The target is a DUF5104 domain-containing protein from Flavobacterium.

Target sequence: MKILKTLFILAFLTFLSCKKEDKSFETPEKVAAHTFEVLKNIDKKTNEEFLQEVMTYQELKDLANNPNAKLGEIVKSKFESVSQKAFTDTSIRDFNDIKETGKTYNIDWSSITFSEFKHLVIEFDNMKGLRVETYFKNKDGQIYFVKSQSFYDGKGYRIVKLAEIVPKR

Starting nanobody, numbered sequentially along the chain: EVQLVESGGGVVQPGRSLRLSCAASGFTIRSYGMSWVRQAPGKGLEWIGDIDDRGDTFYNPSLKSLVTISRDDSTNTLYLQMNSLRAEDTAIYYCAKDSWGGGFYFDLWGKGTLVTVSS

Modelled complex:
């Protein structure tokens, strides 16, 4: 009885630990809020943890092959042109560029506060997407924003690119 | 004025090479994702390839061995080199810009340049 309970609990915990949090957001506000939380915790993230915050190569392929998405041929061709290595390497580069830019501007990520966001809904070749600028204030009072692009994946906006920290004037 | 202007189209014999130009004004092409797209008579748009803001290039797999995209920052010009042209390469060729550098959403297009491959 005790051994069976332990195996069941271990299998249950293993199943739960493999469950991934849904990172497709219904609204621009939720994309901006999530982006802010990623930035606030960015020093605590490994490359592997950051890659979960953006669309994976498998998610890109699943979207490209989803007949209900009715994506145009330009978008399909673009998704077909990128290798898994190139896609993943670009995301890791973007992550590291954010951290390096933060060092350049002396950003204290754990102390940042949310300021505002701006957004634009975009559609191209039947792919619905979202551009968001997420504004935050550094400890020194300077405001910056980060740019993100998202694809609508049928459930919400899934961030595909998170890059470029820009000072606000 | 923010503009893209393609040039270099014309009639060319099969097997020849051709280089198209896309002159940009009102913005710096190095700062953005730039793309080439074509439309053959009676067909939909076909993506040729991109160059991103970091200089990395991506091509339609069906065209990869036939085309090369480059840019010249000193003249603010995007280029498309096409080799071993065939009748099926007859199309209007457009350049396009993605303001956010990713090459996923084109918010500015040129008027196009016609390439006719004919013997």
């Amino acid at each position: 009885m005790k051994i069976l309970k332990t195996l069941f609990i271990l299998a249950f915990l293993t199943f739960l630990s493999c469950k991934k949090e849904d990172k497709s957001f219904e609204t621009p506000e939720k994309v901006a809020a999530h982006t802010f939380e990623v930035l606030k915790n960015i020093d605590k993230k490994t490359n592997e943890e950051f890659l979960q915050e953006v669309m994976t190569y498998q998610e890109l392929k699943d979207l490209a092959n989803n007949p209900n998405a009715k994506l145009g041929e330009i978008v399909k061709s673009k998704f077909e042109s990128v290798s898994q290595k190139a896609f993943t390497d670009t995301s890791i580069r973007d992550f590291n560029d954010i951290k390096e830019t933060g060092k350049t501007y002396n950003i204290d990520w754990s102390s940042i506060t949310f300021s505002e966001f701006k957004h634009l809904v975009i559609e191209f070749d039947n792919m619905k997407g979202l551009r968001v600028e997420t504004y935050f204030k550094n400890k020194d009072g300077q405001i910056y924003f980060v740019k993100s692009q998202s694809f609508y994946d049928g459930k919400g906006y899934r961030i595909v690119k998170l890059a470029e920290i820009v000072p606000k004037r | 004025e923010v503009q893209l202007v393609e040039s270099g189209g014309g009639v060319v014999q099969p097997g020849r090479s051709l280089r198209l130009s896309c002159a940009a004004s009102g913005f710096t092409i190095r700062s953005y994702g730039m793309s080439w797209v074509r439309q053959a008579p009676g067909k939909g748009l076909e993506w040729i390839g991109d160059i991103d803001d970091r200089g990395d290039t991506f091509y339609n797999p069906s065209l990869k061995s036939l085309v090369t995209i480059s840019r010249d920052d000193s003249t603010n010009t995007l280029y498309l080199q096409m080799n071993s042209l065939r009748a099926e390469d007859t199309a209007i060729y457009y350049c396009a810009k993605d303001s956010w550098g990713g090459g996923f959403y084109f918010d500015l297009w040129g008027k196009g340049t016609l390439v006719t491959v004919s013997s």

Nothing here is measured in a laboratory: the structures and all effects on binding are computed predictions.

Q: In the binder's CDR2, R54 forms salt bridges with target D94 and D97 but lies against the target's positively charged R93. What does R54→Y do?

A: The calculation favors it, and this design becomes the reference, the basis for further substitutions. Y54 rests on target T90 and R93 and hydrogen-bonds to D94 and D97, while binder F58 gains contact with target V82 and A86. Tyrosine probably suits this helix because it engages the acids without repelling R93.

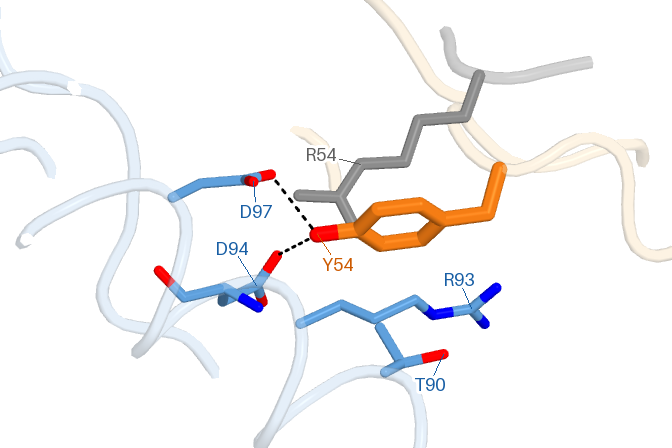
R54→Y beside target T90, R93, D94 and D97, with the old side chain gray, the new one orange and target residues blue. Only one of the repeated predictions is pictured each time, with dashes for its possible hydrogen bonds; the discussion ignores those that don't recur across predictions.

Q: In CDR3, D98 pairs with target R131, and F106 touches target F124. How does D98→S + F106→L fare?

A: It comes out about even, so the reference stays. S98 has no steady partner, L106 still reaches F124, and binder W109 joins it there, while binder F58 loses its new contacts. The D98 salt bridge may be dispensable because binder D107 also pairs with R131.

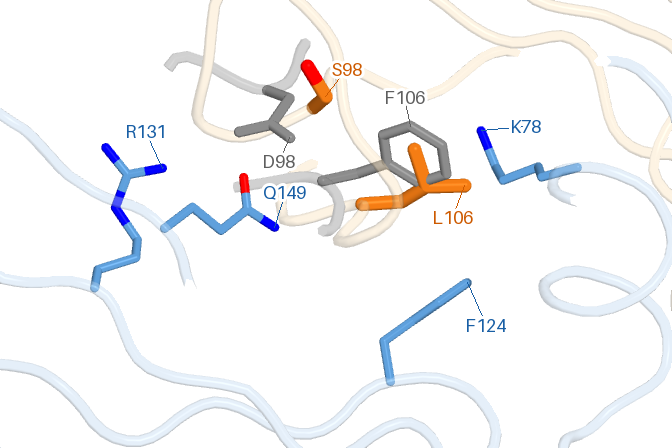
D98→S + F106→L with target K78, F124, R131 and Q149.

Q: Y59 in CDR2 only grazes target S81, and S99 in CDR3 only grazes target R131 and K147. What comes of Y59→H + S99→D?

A: The pair is favored and enters the reference. H59 and D99 remain at the fringe, near S81 and K147 respectively, so the contacts do not explain the gain. Longer-range attraction between D99 and the lysine is plausible, but neither substitution can be credited alone.

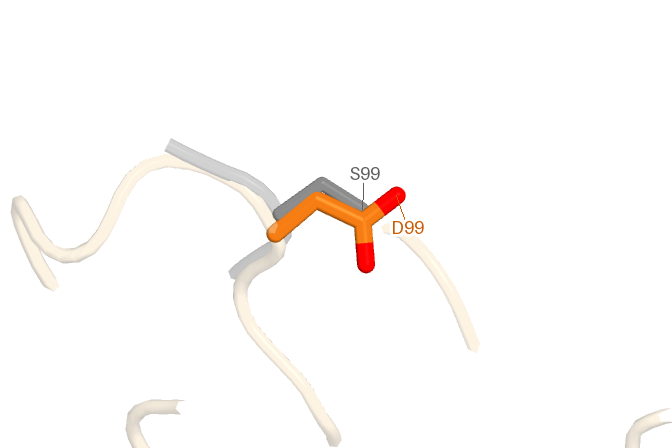
S99→D, with no target residue close enough to be drawn.

Q: F104 in CDR3 sits against target K78, F79 and F151. Does adding a hydroxyl through F104→Y matter?

A: The calculation has no clear preference, and F104 stays. Y104 keeps F79 and F151 and trades K78 for target M127. This largely hydrophobic patch seems to accept either ring.

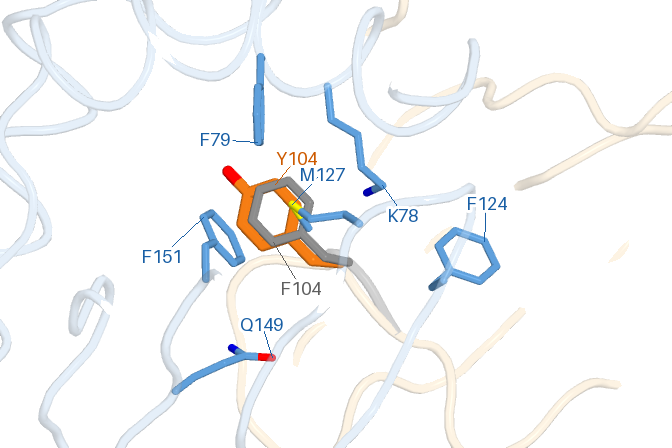
F104→Y among target K78, F79, M127 and F151.

Q: W100 in CDR3 spans target strand residues R131, V132, E133, K147 and S148. What happens with W100→F?

A: The result is roughly level, leaving the reference unchanged. F100 keeps K147 and S148 and shifts toward target Q149, K161 and A163. Elsewhere, binder D107 loses target R131 and binder F106 loses target K78. The new contacts may offset the lost ones.

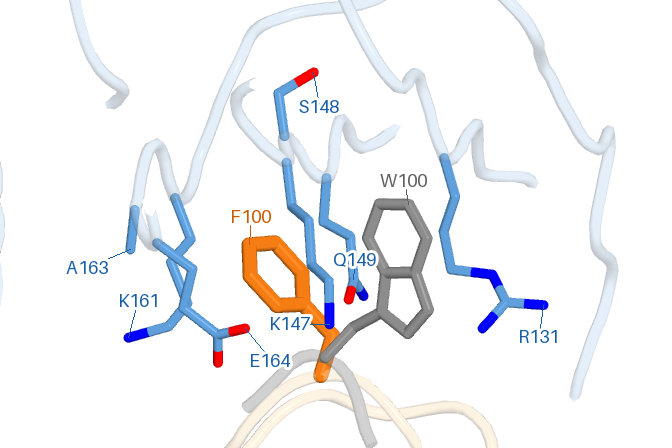
W100→F with target R131, K147, S148, Q149, K161 and A163.

Q: Next to W100 and its broad strand contact, binder D99 just brushes target K147. How does D99→E + W100→D compare?

A: It is neither favored nor disfavored, and is not kept. E99 forms a salt bridge with K147. D100 touches target Q149 and pairs with target R131, which binder D98 and D107 both release. Charge pairing on this basic surface may compensate for the missing ring.

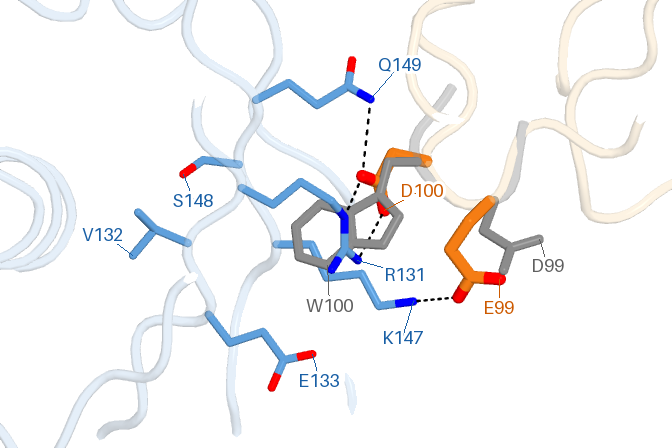
D99→E + W100→D with target R131, V132, E133, K147, S148 and Q149.

Q: In CDR3, G102 hardly reaches target Q149 and K161, while F106 leans on target K78 and F124. What is the effect of G102→Q + F106→M?

A: Little changes in the calculation, and the reference stands. Q102 lies against K161, and M106 holds F124 but not K78. As with leucine earlier, another hydrophobic side chain appears adequate at 106.

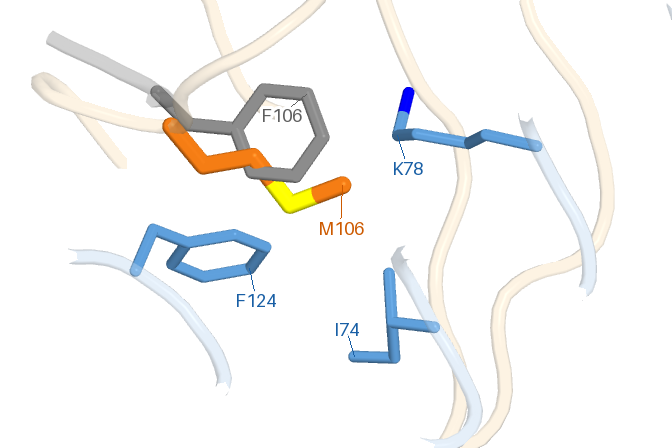
F106→M near target I74, K78 and F124.

Q: Y105 in CDR3 covers target I122 and F124. What follows when Y105→F removes its hydroxyl?

A: The round is about a tie, so Y105 remains. F105 keeps those partners, adds target E123, M127, G129, Q149 and F151, and makes a backbone hydrogen bond to target R131. The wider contact brings no clear predicted gain, which suggests that the ring already does the useful work.

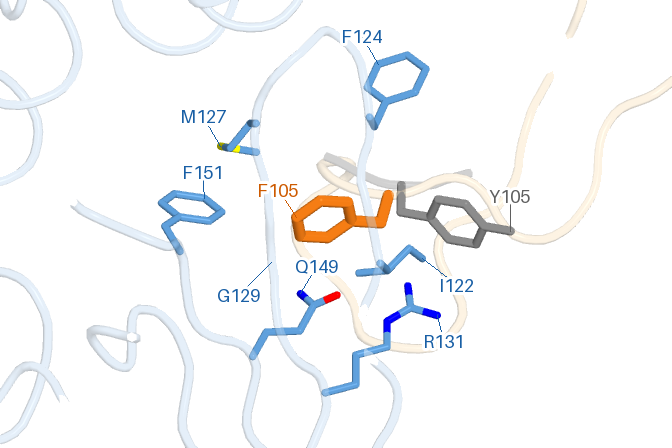
Y105→F amid target I122, F124, M127, G129, R131, Q149 and F151.

Q: D53 in CDR2 has no lasting contact with the target. What does neutralizing it with D53→N do?

A: The calculation is essentially indifferent, and D53 is retained. N53 also finds no steady partner, so the charge here probably matters little in this design.

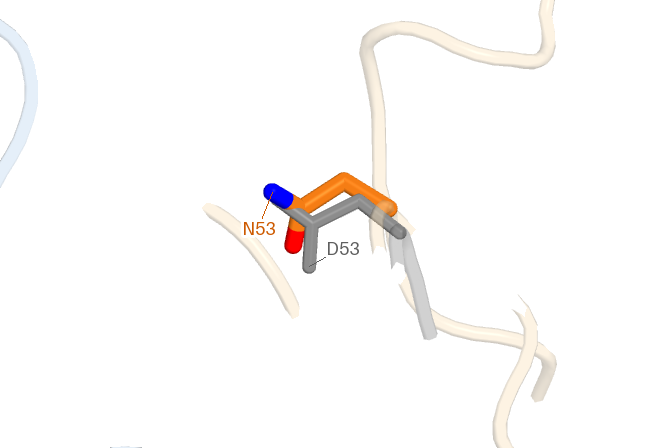
D53→N, with no target residue near enough to show.

Q: Binder Y54 lies along target T90 and R93 and hydrogen-bonds to D94 and D97. How does the reversal Y54→R fare in the present reference?

A: It is disfavored, and tyrosine stays. R54 regains its salt bridges to the aspartates but again crowds R93, and binder F58, F106 and D107 lose contacts. Agreement with the first round suggests that these salt bridges do not make up for a like-charged neighbor and the loss of the ring.

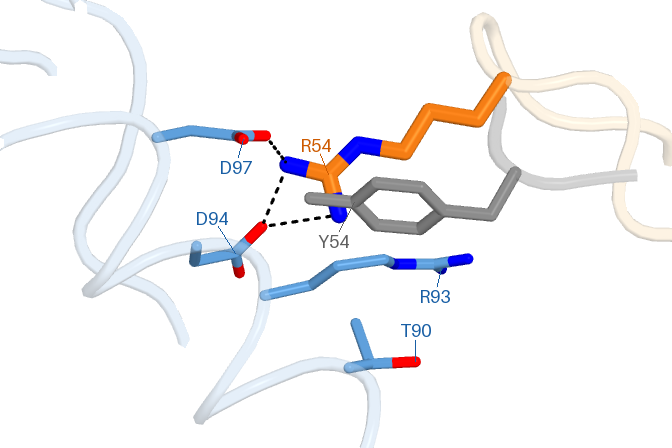
Y54→R beside target T90, R93, D94 and D97.

Q: Binder Y54 engages the target helix from T90 to D97, and D107 in CDR3 pairs with target R131. What about Y54→N + D107→E?

A: The calculation strongly disfavors the pair, which is dropped. N54 only skims target R93, E107 scarcely meets R131, and binder W100 loses target V132. Asparagine is probably too short to replace tyrosine, though the longer acid at 107 may share the blame.

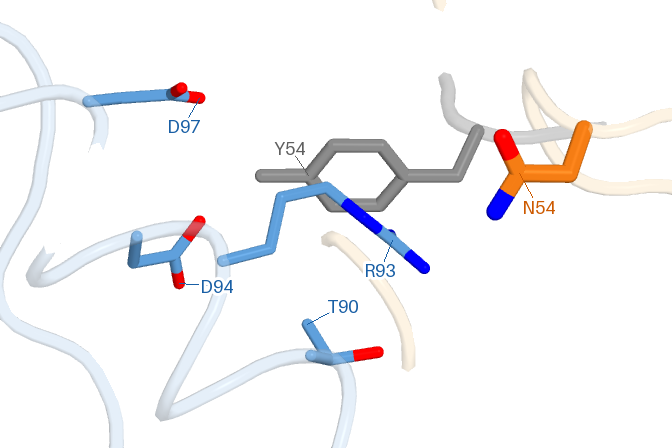
Y54→N with target T90, R93, D94 and D97.

Q: D50 in CDR2 forms a salt bridge with target K78, and binder Y105 rests on target I122 and F124. How is D50→F + Y105→V judged?

A: It is disfavored, so the reference holds. F50 makes no stable contact, and V105 reaches F124 but not I122. The lost charge pair, the smaller hydrophobic surface or both could be responsible.

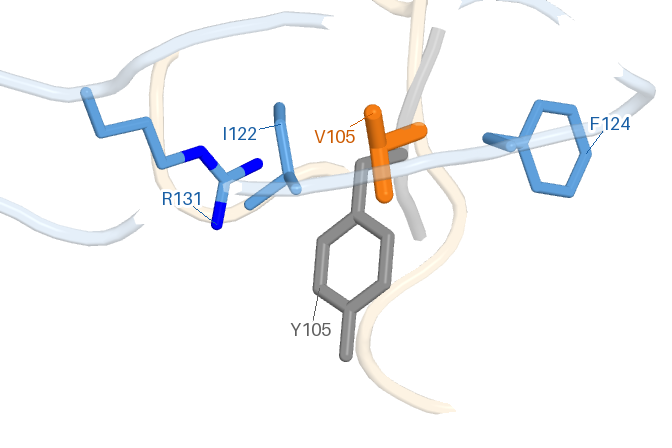
Y105→V with target I122, F124 and R131.

Q: F58 in CDR2 touches target V82 and A86, while binder Y105 sits on target I122 and F124. What results from F58→I + Y105→D?

A: This combination is heavily disfavored and is set aside. I58 contacts target S81 instead. D105 keeps I122 and pairs with target R131 but leaves F124, while binder D98 loses its own bridge to R131. An acid likely suits this hydrophobic patch poorly, although its effect cannot be separated from losing the ring at 58.

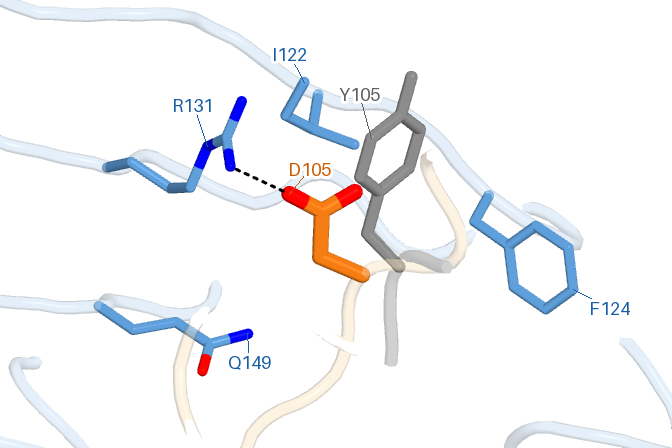
Y105→D with target I122, F124, R131 and Q149.

Q: Binder Y54 contacts target T90, R93, D94 and D97, whereas binder D99 is only just in reach of target K147. What does Y54→S + D99→E bring?

A: The calculation disfavors it by a wide margin, and neither substitution is kept. S54 hydrogen-bonds to R93 but gives up the other helix contacts, and E99 stays marginal. Serine's short reach is the likelier cause, since E99 is tolerated in an earlier round, albeit with a different partner.

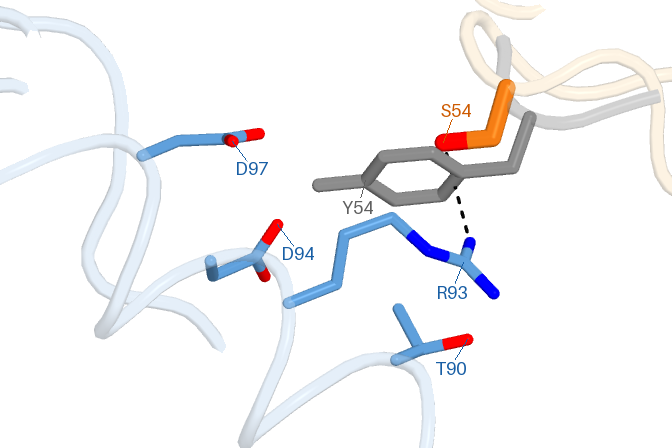
Y54→S beside target T90, R93, D94 and D97.

Q: In CDR2, D50 pairs with target K78 and D56 with target R93. How does D50→Y + D56→R turn out?

A: It is sharply disfavored, and the reference is unchanged. Y50 has no steady partner, R56 touches target A86 and hydrogen-bonds to T90, and binder Y54 loses its hydrogen bond to target D97. Removing acids that face positive target residues is the probable cost, though the share of each is unknown.

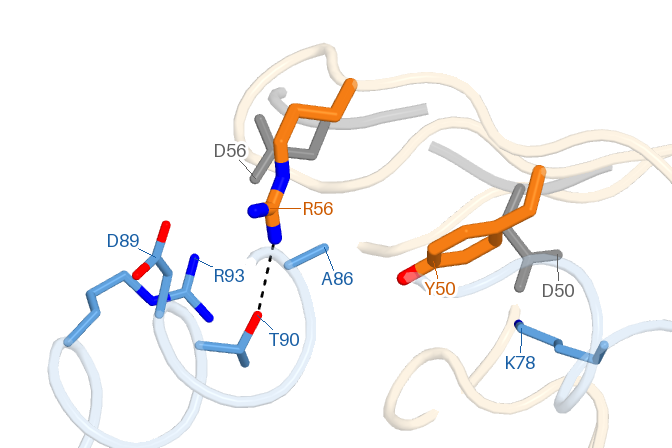
D50→Y + D56→R with target K78, A86, D89, T90 and R93.

Q: Binder F58 lies against target V82 and A86, and G103 in CDR3 makes a backbone hydrogen bond to target K78. What happens with F58→Y + G103→P?

A: The calculation favors the pair, making this the new reference. Y58 keeps V82 but not A86, and P103 preserves the bond to K78. Binder D53 gains a salt bridge with target K161, though it also nears the like-charged target D94. Binder Y54 settles against D94, and framework L45 leaves target I74. Proline may stiffen CDR3 in a useful shape, but neither substitution is tested alone.

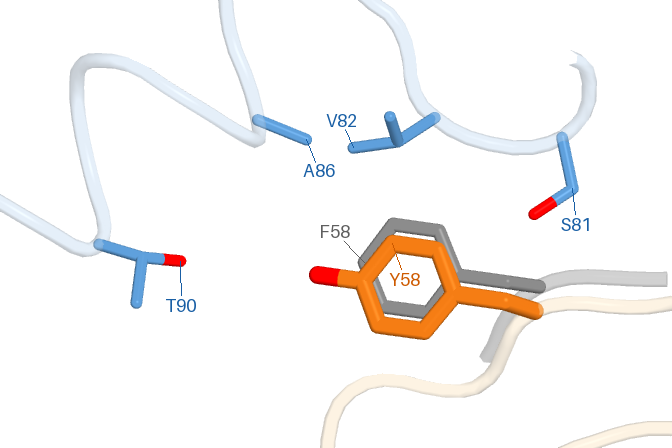
F58→Y near target S81, V82, A86 and T90.

The best design overall carries R54→Y + F58→Y + Y59→H + S99→D + G103→P. The calculation strongly favors it over the start and predicts its interface with confidence.

Final sequence: EVQLVESGGGVVQPGRSLRLSCAASGFTIRSYGMSWVRQAPGKGLEWIGDIDDYGDTYHNPSLKSLVTISRDDSTNTLYLQMNSLRAEDTAIYYCAKDDWGGPFYFDLWGKGTLVTVSS

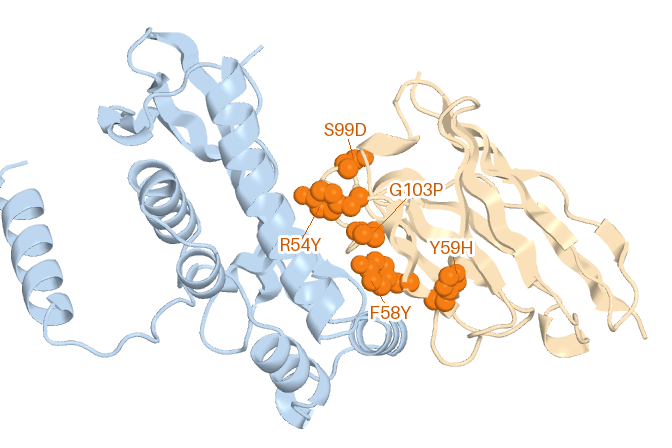
The whole final complex, with the target pale blue, the binder pale orange and side chains that differ from the start as orange spheres.

Against this target, the predictions most clearly favor tyrosine at binder position 54, where it covers target T90 and R93 and hydrogen-bonds to D94 and D97. They also favor binder acids opposite the target's positive residues: D50 at K78, D56 at R93, and D98 and D107, which seem partly redundant, at R131.

Aromatic binder residues supply most of the nonpolar contact. Framework W47 lies on the target helix from I74 to S81, Y58 meets target V82, and W100, F104, Y105 and F106 cover the target's strands around R131, F151, I122 and F124. Conservative changes at these CDR3 positions are about neutral. H59 with D99, and Y58 with P103, are favored as pairs.

The predictions argue against arginine at 54. With less certainty, because the substitutions come in pairs, they also argue against short polar residues at 54, replacing the acids at 50 and 56, and giving up the rings at 58 and 105.